Designing a nanobody against the putative HNH nuclease YajD

An arginine on a helix of the putative HNH nuclease YajD, from Bacillota, meets the starting nanobody in several ways: through a salt bridge, through packing and through hydrogen bonds involving the backbone. All structures and binding outcomes described here are computed rather than measured.

The target sequence, possibly one domain of the protein, is: MKIVKAFYKTTRWLKKRERILRRDEYLCQECKRFGKSTTAQTVHHIHPLEDHPEYGYENWNLISLCNPCHGSMHDRTTDELTEIGKRWKERASPPLVENSN

The starting nanobody is: QVQLVESGGGLVQAGDSLRLSCAASGLTSRLFEMGWFRQAPGREREFVASITVRSGSTYGTDSVKGRFAISRDNAKNTMYLQMNSLKPEDTAVYYCAADLINSQSAGFDYWGQGTQVTVSS

Predicted starting complex, target first:
Amino acid sequence: MKIVKAFYKTTRWLKKRERILRRDEYLCQECKRFGKSTTAQTVHHIHPLEDHPEYGYENWNLISLCNPCHGSMHDRTTDELTEIGKRWKERASPPLVENSN
Amino acid sequence: QVQLVESGGGLVQAGDSLRLSCAASGLTSRLFEMGWFRQAPGREREFVASITVRSGSTYGTDSVKGRFAISRDNAKNTMYLQMNSLKPEDTAVYYCAADLINSQSAGFDYWGQGTQVTVSS
């Protein structure tokens, strides 16, 4: 919890967040999927930061969302991914390109 | 890349059925989701239905719920839209669209040329 809050205040994250918002044209990507133009309000980690901190800055793991869509990614009570959240996770596999481990 | 070709449009009477097809070719192993959009003259393009390639999960807009059914034949890389109980307000150009797994950009980036559906009363 406390470590996650500190992550979001870093200069590195604030720069990454702005880059992702620009990539997404400041539009909610879930709304865009249905042909709607809704201003994004946050940048969401598709694979949660707590589960995969190593994906924390990966472009493929980050999408811009409006607050209602962001709230729909996790069940408020259990904190588990919803069906919508699972769909985004299915789409966001680590790419085979440019990973020279 | 992915190429999409729609077929099956035409002129029909209200209450009739049509089945649209969308054949995908090219880098089809990367397909994540395919969908149908439509655009009537003077109106914005609107989402109709979509299907995920691997899981087969579907979604459809409320205005076509219960009348349209989306499906996919994975062996042929072809998506279908079964349109039943057609109404004049369904008149539009219908577009096939595709989204790829691992795409950096969200949304549907690949589009067909469209097929006209006209429903007379």

Residues are numbered sequentially along each chain, without an antibody scheme. The arginine is target Arg91, which pairs with Asp99 in the nanobody's CDR3 loop. In CDR1, Glu33 forms salt bridges with target Arg33 and Arg87, while framework Phe47 rests on target Phe34. Each mutant is compared with the parent sequence, meaning the best design so far.

The mutant F32M+S55N is far less likely to bind, by the model. In the parent, the ring of CDR1 Phe32 lies against target Arg87, Glu90 and Arg91, while CDR2 Ser55 only grazes Glu90. The mutant cannot be placed reliably, so its contacts are unknown. Flexible methionine may be a poor substitute for a flat ring against these long side chains.

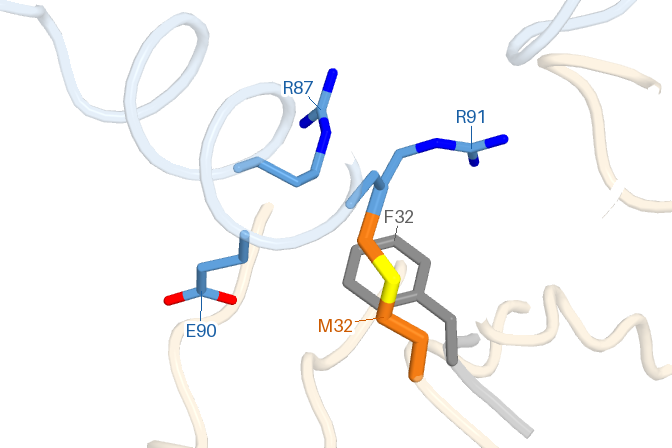
F32M beside target Arg87, Glu90 and Arg91, with the old side chain gray, the new one orange and target residues blue. In every panel, a dashed line is a polar contact in that particular model; a bond that most other predictions lack is treated as absent in the text.

S55N+Q104T leaves predicted binding about the same. Asn55 gains a hydrogen bond to target Glu90. In CDR3, Gln104 brushes target Arg23 and Asn59, and the shorter threonine brushes only Arg23. The parent is kept, and the tolerance of S55N here points to F32M as the likelier cause of the previous loss.

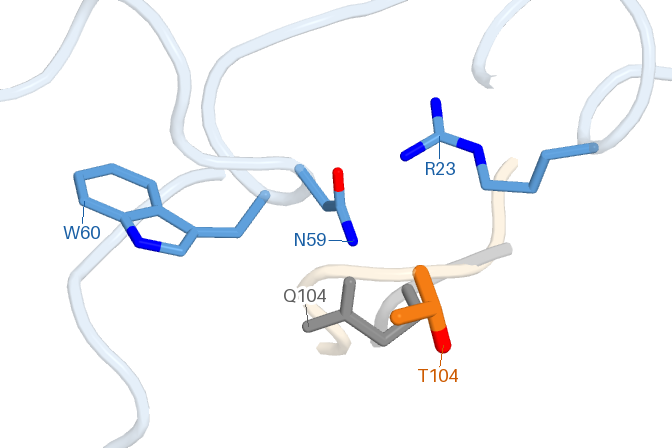
Q104T near target Arg23, Asn59 and Trp60.

S55H+D99Q is predicted to diminish binding. His55 packs and hydrogen bonds with target Glu90, but Gln99 trades the salt bridge to Arg91 for neutral hydrogen bonds to Arg87 and Arg91, with some packing. Losing a negative charge beside these arginines plausibly costs more than the new contacts return, although histidine may share the blame.

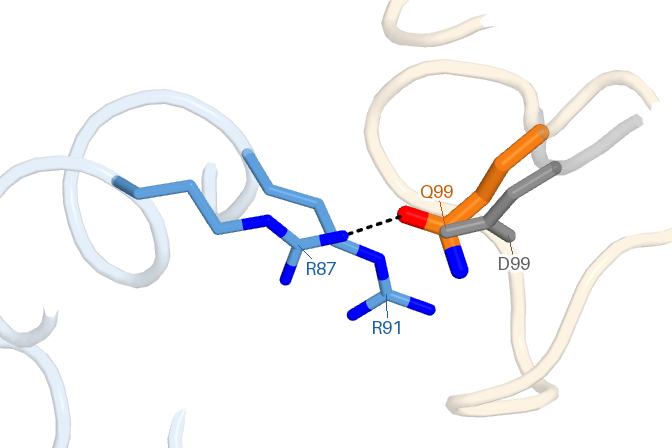
D99Q with target Arg87 and Arg91.

With S50I+L100K, the nanobody is much less likely to bind, by the model, and no dependable pose emerges. CDR2 Ser50 originally sits at the edge of target Arg33, and CDR3 Leu100 at the edge of Arg91. Isoleucine might crowd the first spot, and lysine brings positive charge toward an arginine, but the two effects cannot be separated.

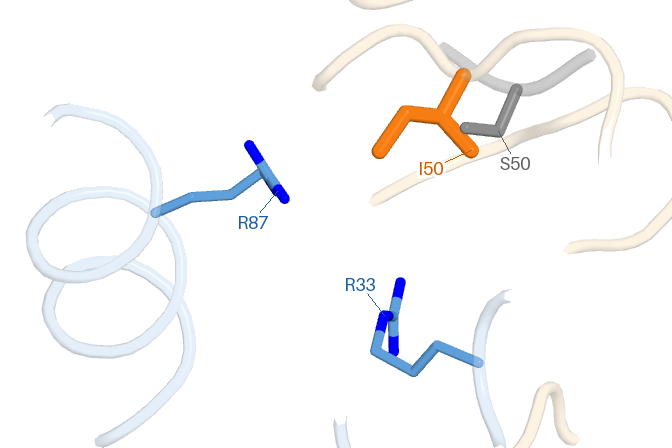
S50I near target Arg33 and Arg87.

The pair S55T+S103T makes no appreciable difference to predicted binding. Thr55 stays as marginal to target Glu90 as serine was. CDR3 Thr103 keeps the backbone hydrogen bond to Arg91 and adds another hydrogen bond to it, while the nanobody's Arg54 forms a salt bridge with Glu90. These extra polar contacts bring no evident gain, so the parent stands.

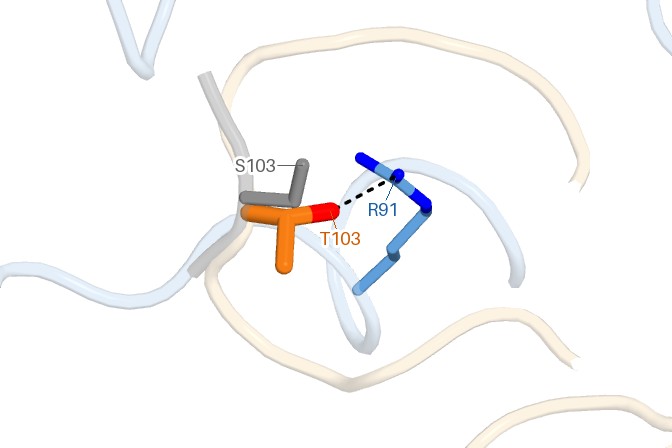
S103T beside target Arg91.

R54Y+Y59M, both in CDR2, is about as likely to bind as the parent, by the model. Tyr54 gives up arginine's faint contact with target Glu90, whereas Met59 settles on Phe34, which tyrosine only skimmed. Elsewhere, Asp99 and the Ala106 backbone engage target Arg33, and Glu33 loses its salt bridge to Arg87. Gains and losses may cancel, and neither replacement is retained.

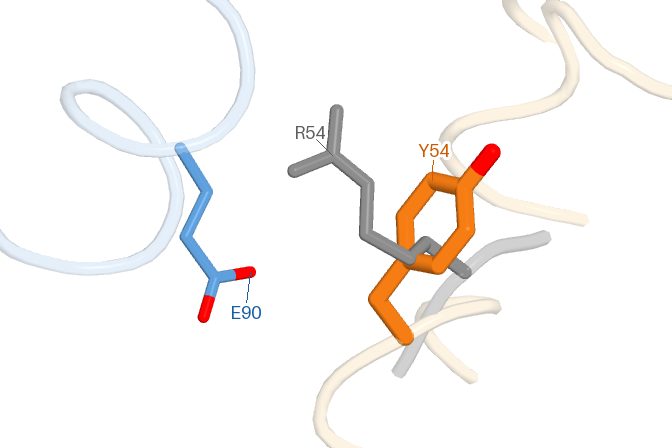
R54Y near target Glu90.

F32L+N102G is expected to diminish binding. Leu32 keeps only a light touch on target Arg91, in place of the ring's broad packing. CDR3 Gly102 loses asparagine's contact with Ser93 and the backbone-to-backbone hydrogen bond with Arg91. The salt bridge from Glu33 to Arg87 also disappears. The result fits a need for the ring at position 32, without isolating it.

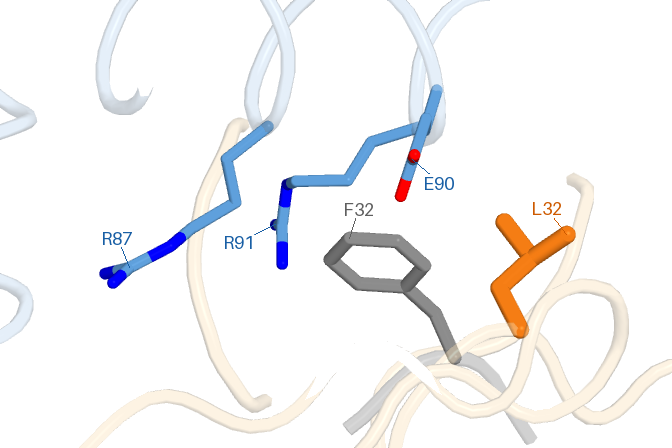
F32L against target Arg87, Glu90 and Arg91.

The mutant E33V+S50T is predicted to diminish binding sharply, and its position on the target is uncertain. Valine cannot make Glu33's salt bridges to target Arg33 and Arg87, which is the most obvious chemical loss. Threonine also adds a branch at position 50, close to Arg33, and may contribute.

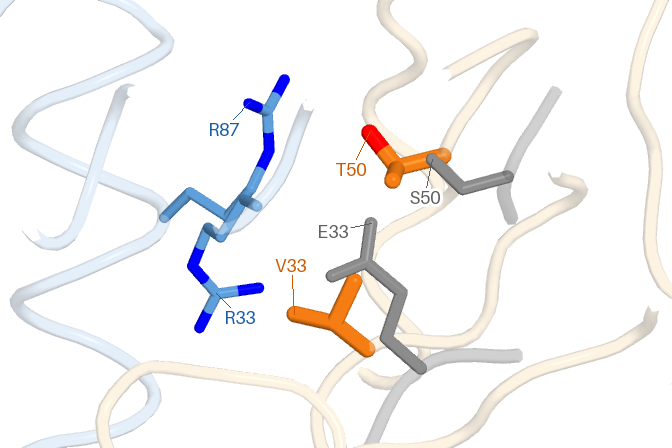
E33V and S50T near target Arg33 and Arg87.

E33Q+Q104Y is likewise far less likely to bind, by the model, which again finds no trustworthy pose. Glutamine preserves the shape of Glu33 but removes its charge, while tyrosine puts a large ring near target Arg23 and Asn59. Both mutants lacking Glu33 fare badly, suggesting that its charge matters, though each carries another replacement.

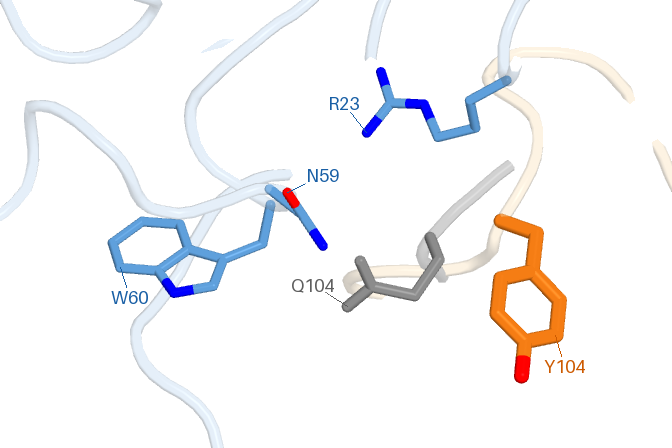
Q104Y near target Arg23, Asn59 and Trp60.

Q104E+S105N is predicted to boost binding. Where glutamine made only glancing contact, Glu104 packs against target Arg23 and Asn59 and hydrogen bonds to Asn59. Its negative charge may suit the neighborhood of Arg23, although no salt bridge is seen. Asn105 loses serine's backbone hydrogen bond to Arg91, so the contacts suggest position 104 as the source of the gain. This mutant becomes the parent sequence.

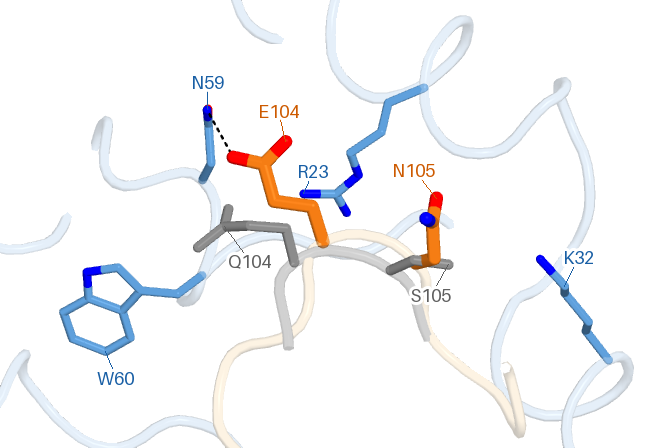
Q104E and S105N with target Arg23, Lys32, Asn59 and Trp60.

For I101P+E104T, the model predicts greatly diminished binding. CDR3 Ile101 packs against target Arg91, which proline hardly reaches, and Thr104 keeps Arg23 but loses Asn59. Asn102 also leaves target Trp60 and Ser93, and Ser55 loses a backbone hydrogen bond to Glu90. New packing by the nanobody's Phe37 and Phe108 on Arg33 does not compensate. Proline may distort the loop, while threonine probably surrenders whatever glutamate had gained.

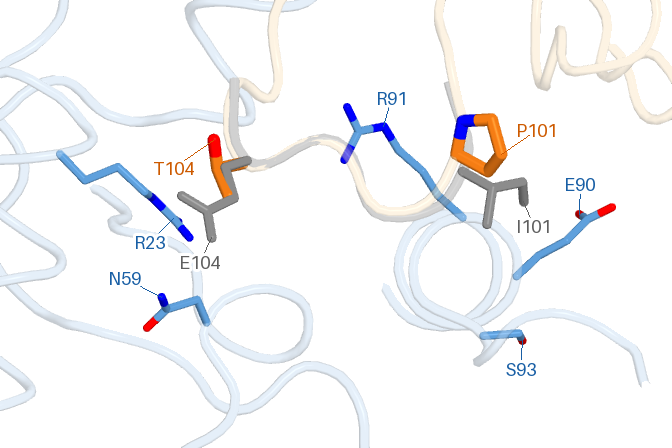
E104T and I101P among target Arg23, Asn59, Glu90, Arg91 and Ser93.

N102G+G107I is more likely to bind, by the model. CDR3 Gly107 scarcely meets the target, but isoleucine packs against Gln29, Lys32, Arg33, Trp88 and Arg91, with backbone hydrogen bonds to Gln29 and Lys32. It appears to fill a space lined by tryptophan and the hydrocarbon portions of polar side chains. Gly102 sheds contacts with Trp60 and Ser93 but this time keeps the backbone bond to Arg91. Ser55 and Ser103 lose hydrogen bonds, while Tyr59, Asp99 and Glu104 gain packing. Since N102G also appeared in a poorer mutant, isoleucine is the likelier benefit. Both replacements enter the parent sequence.

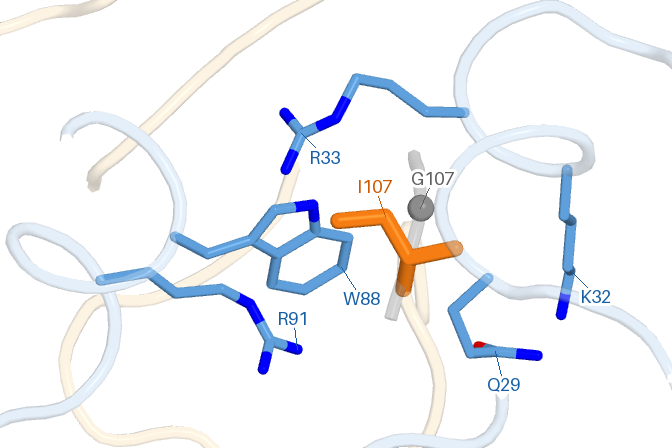
G107I among target Gln29, Lys32, Arg33, Trp88 and Arg91.

A large drop in predicted binding follows L100W+E104M, for which no reliable complex is obtained. In the parent, Glu104 lies on target Asn59 and Trp60 and makes a backbone hydrogen bond with Arg23. Methionine removes its charge, and tryptophan may be too bulky where Leu100 skirts Arg91. Either could be responsible.

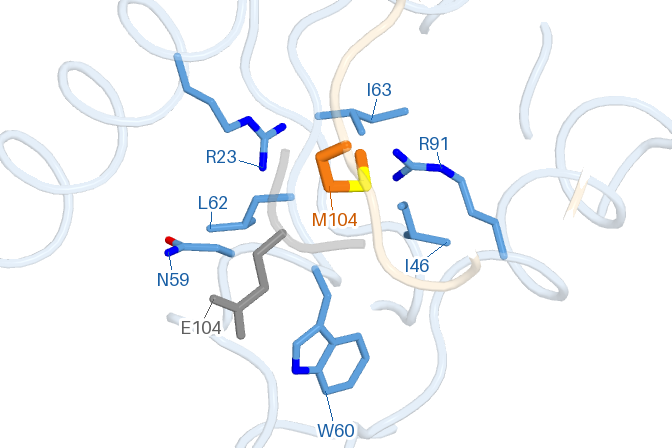
E104M laid onto the parent's pose, near target Arg23, Asn59, Trp60 and Arg91.

I101L+G102I is predicted to diminish binding severely. Leu101 still packs on target Arg91 but loses Ser93, and Ile102 lacks glycine's backbone bond to Arg91. The nanobody shifts, losing backbone hydrogen bonds from Glu104 to Arg23, Asn105 to Arg91 and Ile107 to Gln29, while Ser55 gains a bond to Glu90 and Asn105 meets Arg23. A branched residue at 102 may not suit the loop's conformation.

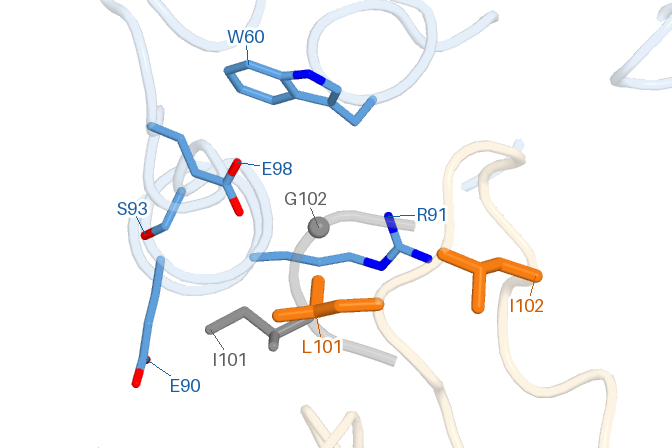
I101L and G102I near target Trp60, Glu90, Arg91 and Ser93.

The conservative pair R30K+I101L is also much less likely to bind, by the model. CDR1 position 30 merely exchanges a weak contact with target Glu98 for one with Leu96, and Leu101 again loses Ser93. These small changes do not explain so large an effect. The shared I101L suggests that isoleucine's particular shape matters.

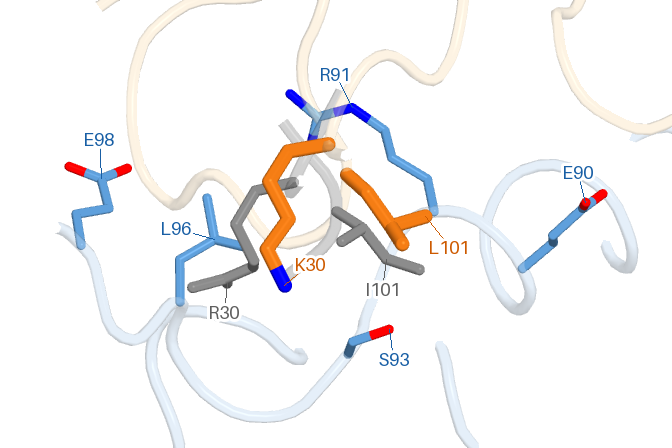
I101L and R30K with target Arg91, Ser93, Leu96 and Glu98.

R54S+F108W boosts predicted binding. Ser54 hydrogen bonds to target Glu90, which arginine only approached. In CDR3, Trp108 extends phenylalanine's packing on Arg33 to Lys32 and hydrogen bonds to the backbone of both, as its larger ring and NH group allow. Glu104 regains its bond to Asn59, although Ile101 no longer packs on Arg91. Either replacement could supply the gain, and both join the parent sequence.

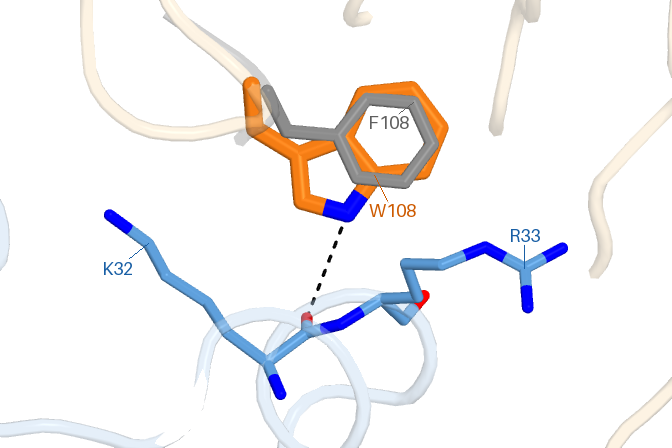
F108W beside target Lys32 and Arg33.

The mutant L27I+D99E is less likely to bind, by the model. CDR1 Ile27 loses leucine's contact with target Glu98. Glu99 keeps the salt bridge to Arg91 but not aspartate's packing. Ile101, Gly102 and Ser103 gain contacts, yet Glu104 loses those with Arg23, Trp60 and Pro95. The longer acid may displace CDR3, though L27I could also matter. The parent is retained.

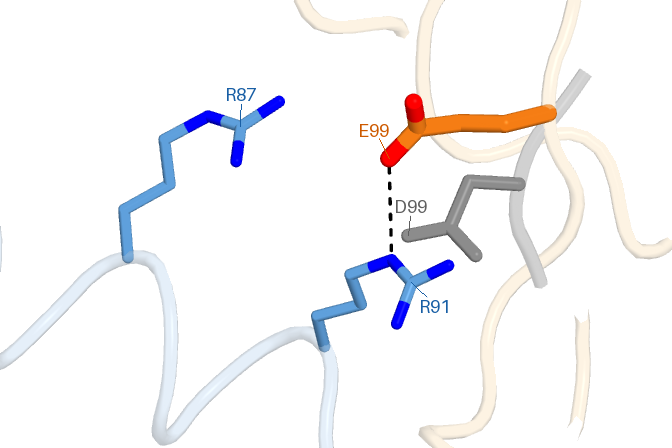
D99E with target Arg87 and Arg91.

The best design is therefore R54S+N102G+Q104E+S105N+G107I+F108W. It has a confidently modelled interface and is predicted to bind far better than the starting nanobody.

Its sequence is: QVQLVESGGGLVQAGDSLRLSCAASGLTSRLFEMGWFRQAPGREREFVASITVSSGSTYGTDSVKGRFAISRDNAKNTMYLQMNSLKPEDTAVYYCAADLIGSENAIWDYWGQGTQVTVSS

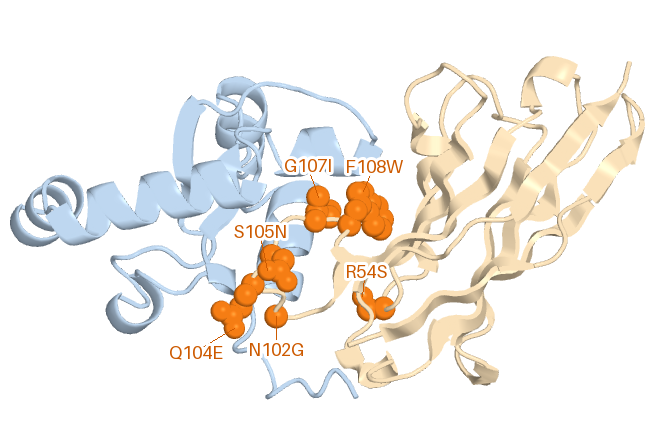
The final complex, with the target pale blue, the nanobody pale orange and side chains that differ from the start as orange spheres.

The predictions favor a binder that meets this target's arginines with both negative charge and packing, although paired replacements leave individual contributions inferred. Glu33 serves target Arg33 and Arg87, the short acid Asp99 serves Arg91, and the ring of Phe32 covers Arg87, Glu90 and Arg91. CDR3 adds backbone bonds to Arg91 from Gly102 and Asn105, and glutamate at 104 against Arg23, Asn59 and Trp60. Hydrophobic Ile107 and aromatic Trp108 suit the surface around target Lys32 and Arg33, with Ile107 reaching Trp88. At the margins, Phe47 and Tyr59 rest on target Phe34, and small, polar Ser54 meets Glu90.

The same predictions argue against neutralizing the acids at 33, 99 and 104, removing the ring at 32 or replacing Ile101. They also counsel caution with branched side chains at 50 and 102 and with lysine or tryptophan at 100. Extra hydrogen bonds from positions 55 and 103 bring no clear predicted advantage.